Researcher: The site on this FABP domain-containing protein from Macrostomum lignano poses a chemical problem: how does a small binder cover exposed greasy side chains while accommodating the lysines among them?

The target is: MANSELFGKWSSYRDENLEAVFTAMGVSWIGKKLGSKLNVSVSIEDASSGGSEEVQLSVKSLVLNTETRLPIDSIARWNGGTSTELNCLACWEDGKLVIHMGEAASAEELKRSGRKQVRELLDSGELLLTIIWDGITAKRWFRRD

The starting 63-residue minibinder is: MDVKKELLKVLGKGDTPLAKRVIKRHARRWAKENGIEFTAEQFDRLADEIVEDLKEEDRRRRR

The two are predicted to dock like this:
Amino acid sequence: MANSELFGKWSSYRDENLEAVFTAMGVSWIGKKLGSKLNVSVSIEDASSGGSEEVQLSVKSLVLNTETRLPIDSIARWNGGTSTELNCLACWEDGKLVIHMGEAASAEELKRSGRKQVRELLDSGELLLTIIWDGITAKRWFRRD
Amino acid sequence: MDVKKELLKVLGKGDTPLAKRVIKRHARRWAKENGIEFTAEQFDRLADEIVEDLKEEDRRRRR
Repeated sequence: MANSELFGKWSSYRDENLEAVFTAMGVSWIGKKLGSKLNVSVSIEDASSGGSEEVQLSVKSLVLNTETRLPIDSIARWNGGTSTELNCLACWEDGKLVIHMGEAASAEELKRSGRKQVRELLDSGELLLTIIWDGITAKRWFRRD
Repeated sequence: MDVKKELLKVLGKGDTPLAKRVIKRHARRWAKENGIEFTAEQFDRLADEIVEDLKEEDRRRRR
């Protein structure tokens, strides 16, 4: 079930363990140093049309702007904000936007990959991004703009 | 070549200006590879921050 409260514009203010997860994802040393020092803004929008459920994610920082449209429950190509595109499956799970990532071509295998991004609304009204990659977990907190 | 090891060697000699130039060169390359535009001021500020992080990390590692 989609959670419309996640839609909107958000600005990061706190993070945990970003460099470790960037290292696990194979980001270059200079890339993880730059990426971990940048605050980001994120826009999450309902992009559904014609019976096709989609979300649009826009990530904006001083140095990086990316935008993608992800179909819900269908596999798409996306780099997850990194340099390498993977198969991605975006799903609504218990009101959380979960994006599973990997090389597999099936939804079931992607869900078991151990690589995902989870976006959820906290009781405080803040957005929490959790990045899980091969047993490494990082978190990023956002306030609504 | 390991950019981090090169930088620690340069900083061990106290040559912070050279360390910053090396960092900016690699950051510029990374930005081009990822389609990102930095201003000269942004590169300089980020290089300063990275130099300080390296100095702090090296102190912790040697302790």

Modeller: All structures and binding effects here are computed, not measured. The target offers a helical patch, W29, I30, G31, K33, L34 and K37, and a loop and strands spanning S61 to N65. Initially, binder V3, K4, L7, I50 and L54 surround target W29. Binder W30 lies across the target helix, I36 and F38 meet target V63, and D53 pairs with target K37.

Researcher: What is the predicted verdict on L7H with L46D: tighter, looser or the same?

Modeller: Much looser, and the binder cannot be placed reliably. Binder L7 in helix 1 rests on target W29, and L46 in helix 3 on target L34. Polar replacements probably suit these greasy partners poorly. The starting design stays.

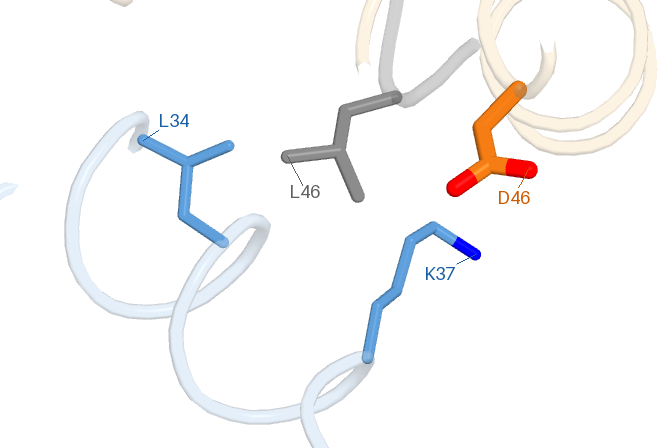
L46D laid onto the earlier pose near target L34 and K37, with the old side chain gray, the new one orange and target residues blue. In every panel, a dashed line is a polar contact in that particular model; the text follows the consensus of the predictions, so the two can differ.

Researcher: Does the candidate with W30N, E37M, I50W and L54H outperform the best design so far?

Modeller: No, it is predicted to underperform badly, with no dependable placement. It removes the helix 2 tryptophan covering target I30, G31 and L34, and alters two helix 3 contacts with target W29. Lost cover and crowding are both plausible. Binder loop residue E37 only grazed the target.

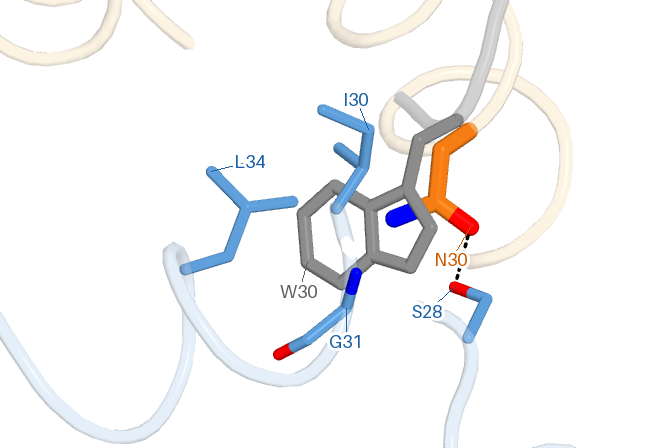
W30N beside target S28, I30, G31 and L34.

Researcher: Is it correct that A27K, E37K and E49G together improve predicted binding?

Modeller: Incorrect; it is plainly worse, and the binding mode is uncertain. Binder A27 skims target I30 and L34, an awkward place for lysine. Binder E49 leans on target K37, and swapping two glutamates for lysine and glycine may disfavor this positive neighborhood.

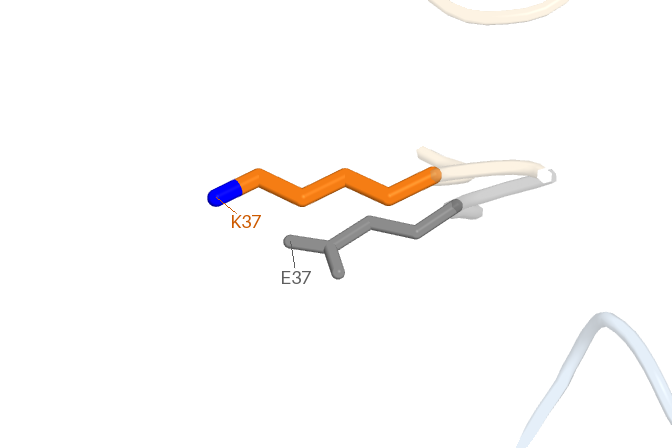
E37K, with no target residue close enough to draw.

Researcher: Tighter, looser or the same for A27G, E37D and L46V?

Modeller: About the same in prediction, so nothing carries forward. Binder G27 still skims the target helix, D37 loses a marginal contact, and V46 still meets target L34. A smaller hydrophobic side chain seems adequate at binder 46 here.

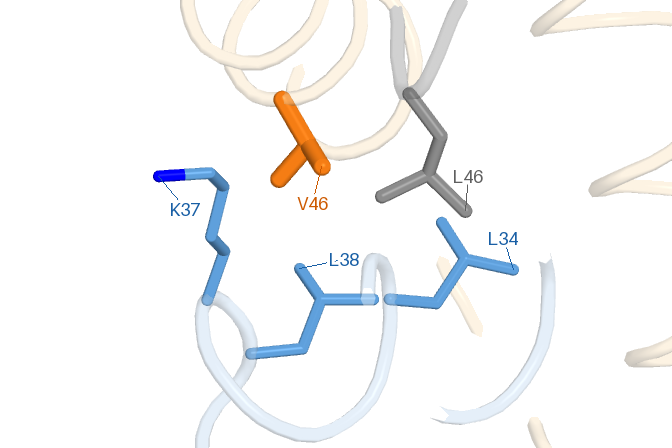
L46V beside target L34, K37 and L38.

Researcher: Does W30F with N34R and I36K outperform the best design so far?

Modeller: Yes, it is predicted to, and all three changes carry forward. Binder F30 keeps the tryptophan's contacts and adds target V63. Binder N34, at the end of helix 2, only brushed target S83; R34 lies against target L64 and makes a backbone-to-backbone hydrogen bond with target N65. In the binder loop, K36 spans target L62 to N65, where isoleucine reached only V63 and L64.

Arginine and lysine have long hydrocarbon stems that can cover greasy surface while their charges stay in water, which may help, though no change is isolated. Binder A27 and A31 also settle against target L34 and V63 respectively, while L46 leaves target L34.

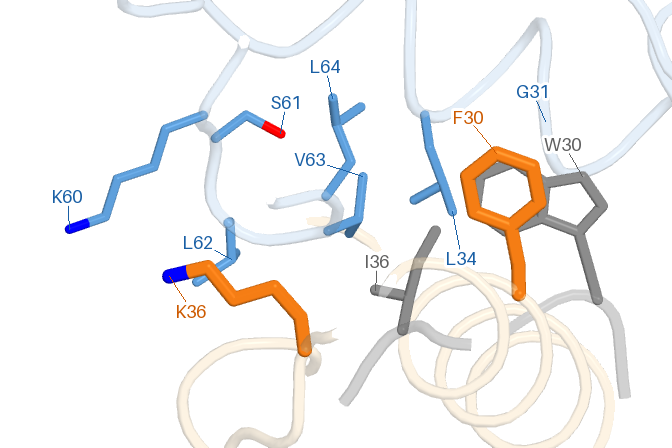
W30F and I36K beside target G31, L34 and K60 to L64.

Researcher: Is it correct that A27L with L46I does better?

Modeller: Incorrect; predicted binding is plainly worse. Binder L27 meets target I30 and L34 as alanine did, while position 46 moves from target L38 to L34. Binder A31 loses target V63, and D53 gains a salt bridge to target K33 but approaches the like-charged E19. Extra bulk at binder 27 may disturb the fit.

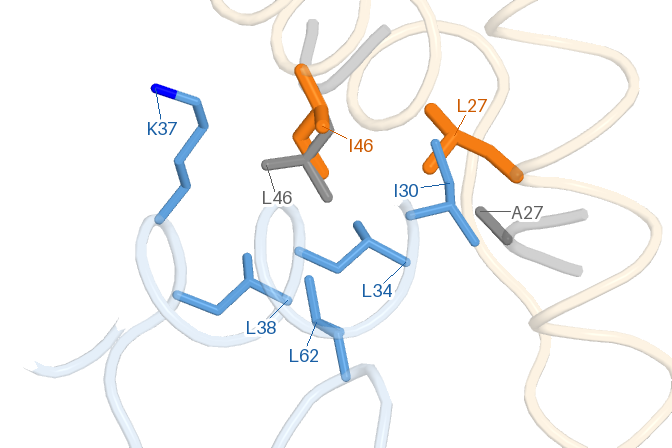
L46I and A27L beside target I30, L34, K37, L38 and L62.

Researcher: What is the verdict on L7E, F30V and I50L?

Modeller: Much looser in prediction, without a trustworthy arrangement. A charge replaces binder L7 beside target W29, valine offers less surface than the ring spanning target I30 to V63, and leucine reshapes the contact with target W29, K33 and K37. Any could contribute.

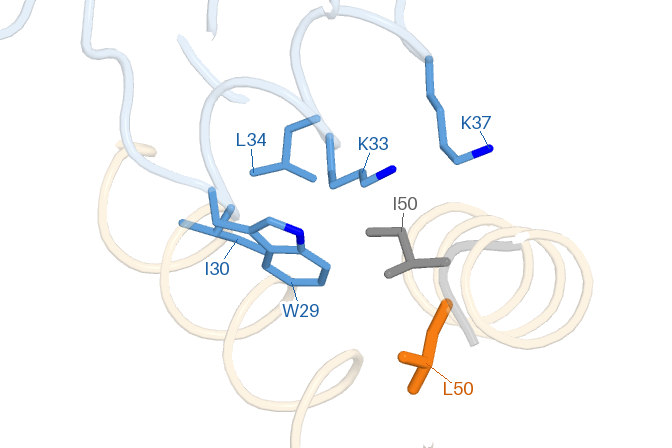
I50L laid onto the earlier pose near target W29, I30, K33, L34 and K37.

Researcher: Does K4V with A31G and I50P outperform the best design so far?

Modeller: No, it is predicted to fall far short, with no reliable docking. Binder K4 and I50 flanked target W29, and A31 touched target V63. Glycine loosens helices and proline breaks their hydrogen bonding, so the binder's own structure may suffer.

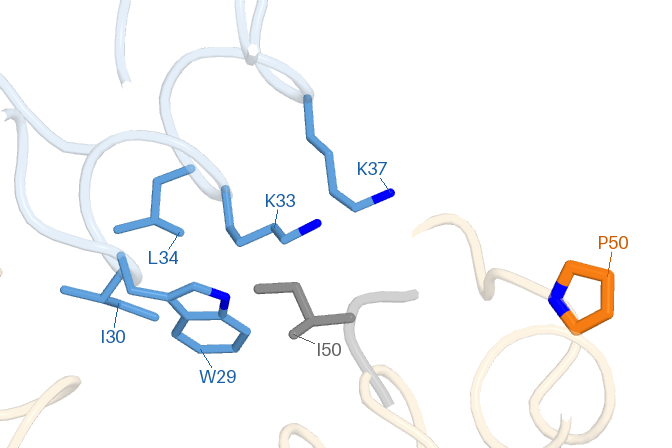
I50P laid onto the earlier pose near target W29, I30, K33, L34 and K37.

Researcher: Is it correct that K4E, F30R and R34M strengthen binding?

Modeller: Incorrect; predicted binding is far weaker, in a different orientation. Binder E4 trades target W29 for I30 and a hydrogen bond to S28. Binder R30 leaves the target helix for L62 and N65, and M34 loses the contacts with target L64 and N65. The patch under phenylalanine probably accepts a charge poorly.

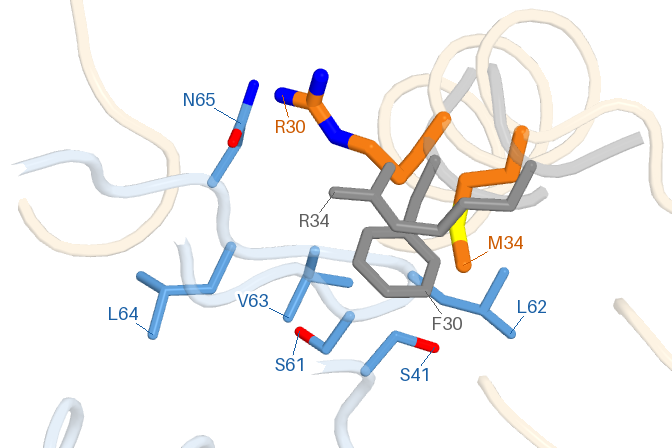
F30R and R34M near target S41 and S61 to N65, with the old binder laid onto the new pose.

Researcher: Tighter, looser or the same for L7F with I50V?

Modeller: Much looser, by prediction. Binder F7 still touches target W29, but V50 keeps only target K33, losing W29 and K37. Binder E49 also loses target K37, and new contacts from binder I23, K36 and L46 do not compensate. Valine may be too short, or phenylalanine too bulky: staying hydrophobic is not enough.

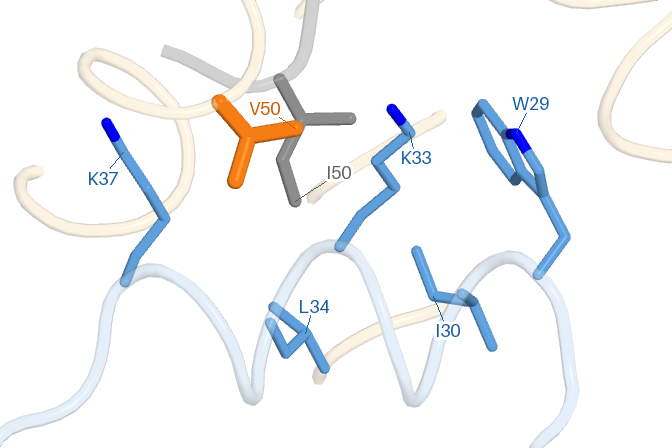
I50V beside target W29, I30, K33, L34 and K37.

Researcher: Does the candidate with K9A, E37D, F38L and D53E outperform the best design so far?

Modeller: Yes, it is predicted to, and all four are kept. In helix 3, binder E53 forms salt bridges with target K33 and K37, where aspartate reached only K37. Its extra length may help, despite bringing it near target E19. Binder loop residue L38 keeps target L62 but gives up V63, while binder 9 and 37 make no lasting contact. Binder Q42 and E49 lose contacts, and the credit cannot be divided.

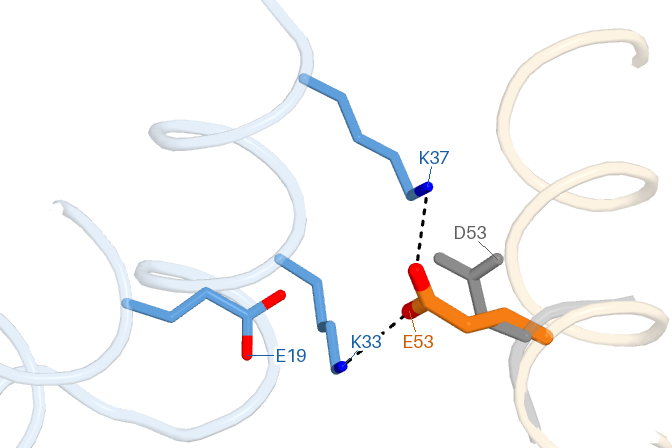
D53E beside target E19, K33 and K37.

Researcher: Is it correct that I23F with E41A outperforms that design?

Modeller: Correct in prediction, and both carry forward. Binder I23 in helix 2 only brushed target I30; F23 lies against both W29 and I30. Covering more greasy surface is a plausible reason, though E41A, which makes no lasting target contact, could contribute. Binder K36 gains a hydrogen bond to the target L62 backbone and E53 leaves target E19, while binder R34 loses its backbone bond and A27 loses target I30.

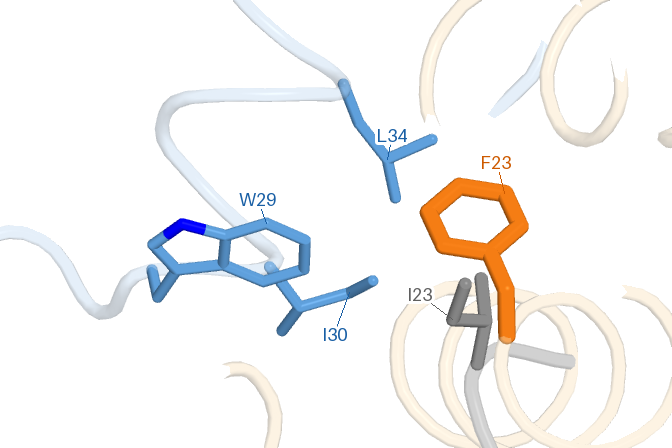
I23F beside target W29, I30 and L34.

Researcher: What is the verdict on K4R, V22A and D37E?

Modeller: Much looser in prediction, and the binder shifts. Binder R4 loses target W29, H26 loses target I30, and K36 loses target L64 and its hydrogen bond to L62. Binder 22 and 37 have no lasting target contact before or after, so the contacts do not reveal what triggers the shift.

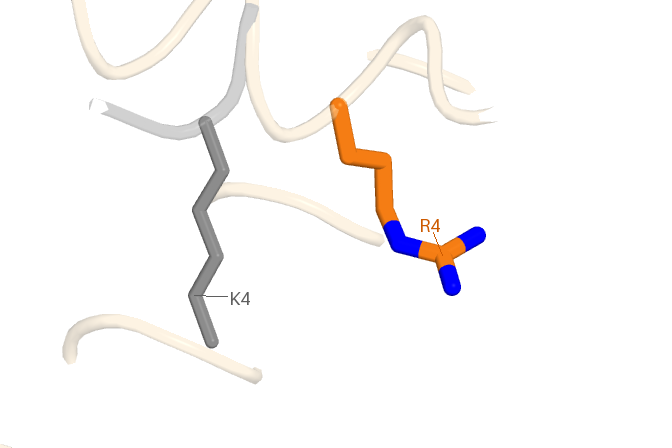
K4R with the old binder laid onto the new pose and no target residue close enough to draw.

Researcher: Does F30I with R34F and L54F outperform the best design so far?

Modeller: No, it is predicted to do far worse, with no credible placement. Isoleucine replaces the flat ring over target G31, and rigid rings replace binder R34 against target L64 and binder L54 against target W29. All are greasy, so shape may be the problem.

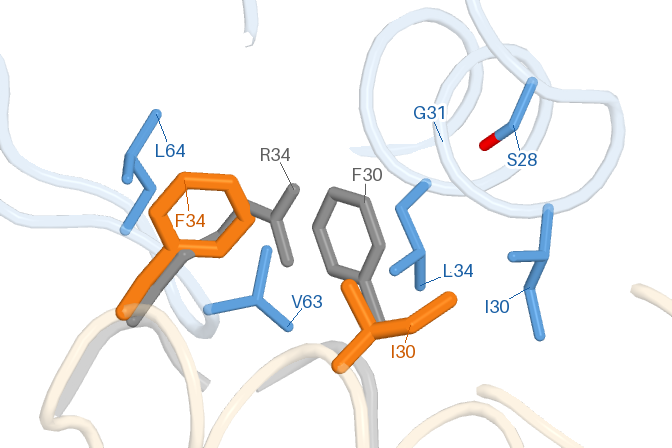
F30I and R34F beside target S28, I30, G31, L34, V63 and L64.

Researcher: Is it correct that L7K, F23Y, F43Y and E49L improve binding?

Modeller: Incorrect; it is predicted to be far weaker and sits differently. Binder K7 loses target W29, Y23 moves to target L34, and L49 makes no lasting contact. Binder F43 in helix 3 bridged target L34, L62 and V63, whereas Y43 meets W29. The added charge and hydroxyls may be costly to bury.

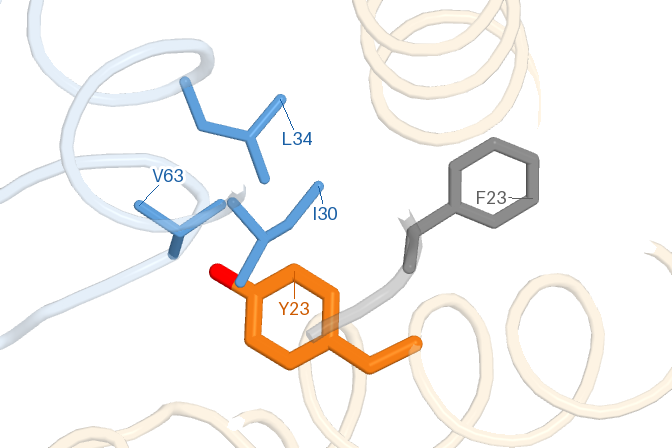
F23Y near target I30, L34 and V63, with the old binder laid onto the new pose.

Researcher: Tighter, looser or the same for K4R with R61A?

Modeller: Predicted to be about the same, so neither is kept. Binder R4 rests on target W29 as lysine did, and binder 61 stays out of contact. Binder H26 loses target I30 and K36 its hydrogen bond, at little apparent cost. This suggests K4R alone does not explain the earlier drop alongside V22A and D37E.

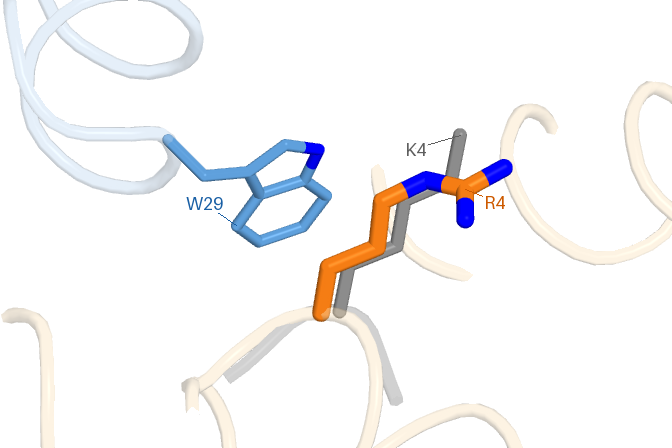
K4R beside target W29.

Researcher: Does F23Y with F30I and L38V outperform the best design so far?

Modeller: No, it is predicted to underperform greatly, and its position is unresolved. It adds a hydroxyl beside target W29 and I30, removes the central ring, and shortens the binder side chain meeting target L62. Each could spoil a hydrophobic contact.

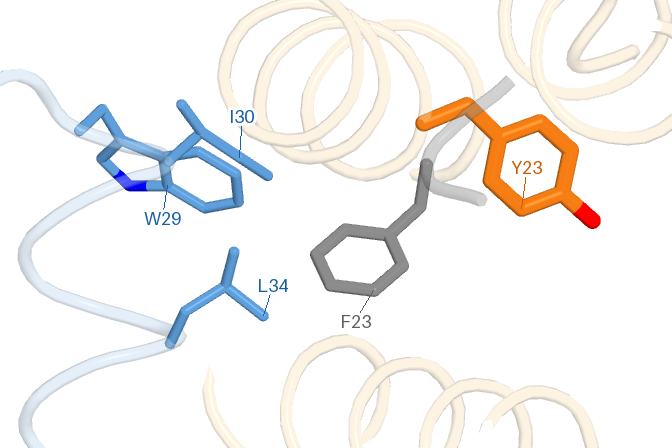
F23Y laid onto the earlier pose near target W29, I30 and L34.

Researcher: Is it correct that F30N, L38I and F43Y bind better?

Modeller: Incorrect; predicted binding is far worse. Binder N30 keeps target I30 and L34 but loses G31 and V63, and Y43 keeps only target V63. Binder I38 still meets target L62, while K36 loses its hydrogen bond. Neither binder 30 nor 43 now links the target's helix and loop, which may explain the drop.

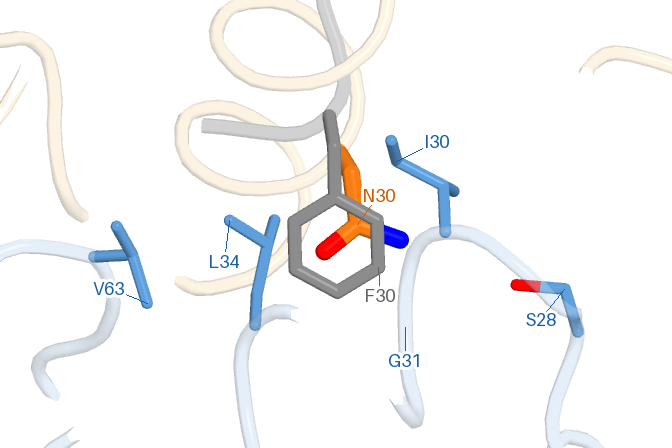
F30N beside target S28, I30, G31, L34 and V63.

Researcher: Which design is best overall?

Modeller: The one carrying K9A, I23F, W30F, N34R, I36K, E37D, F38L, E41A and D53E. It is predicted to bind far better than the start, with a confidently modelled interface.

Its sequence is: MDVKKELLAVLGKGDTPLAKRVFKRHARRFAKERGKDLTAAQFDRLADEIVEELKEEDRRRRR

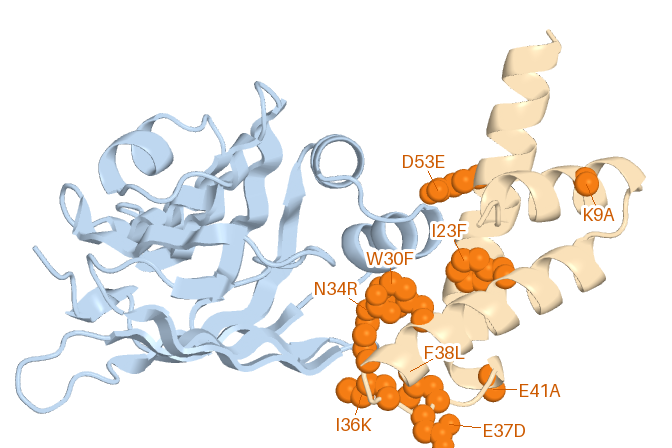
The whole final complex, target pale blue and binder pale orange, with side chains that differ from the start as orange spheres.

Researcher: What does this target want from a binder?

Modeller: The predictions favor a fitted hydrophobic surface with charged edges, though the changes came in groups, so individual preferences are inferences. Around target W29, they favor binder V3, L7, F23, I50 and L54, plus lysine or arginine at 4. Phenylalanines at binder 30 and 43 join target L34 to V63, with small residues at binder 27 and 31 and leucines at 38 and 46 alongside.

At the edges, they favor long side chains: binder R34 and K36 along the target's loop and strands, with K36 hydrogen bonding to the backbone of S61 and L62, and binder E53 pairing with target K37. They disfavor polar or charged groups within the greasy patch, losing the ring at binder 30, bulk at 27, and replacing L7 or I50, even with other hydrophobic residues.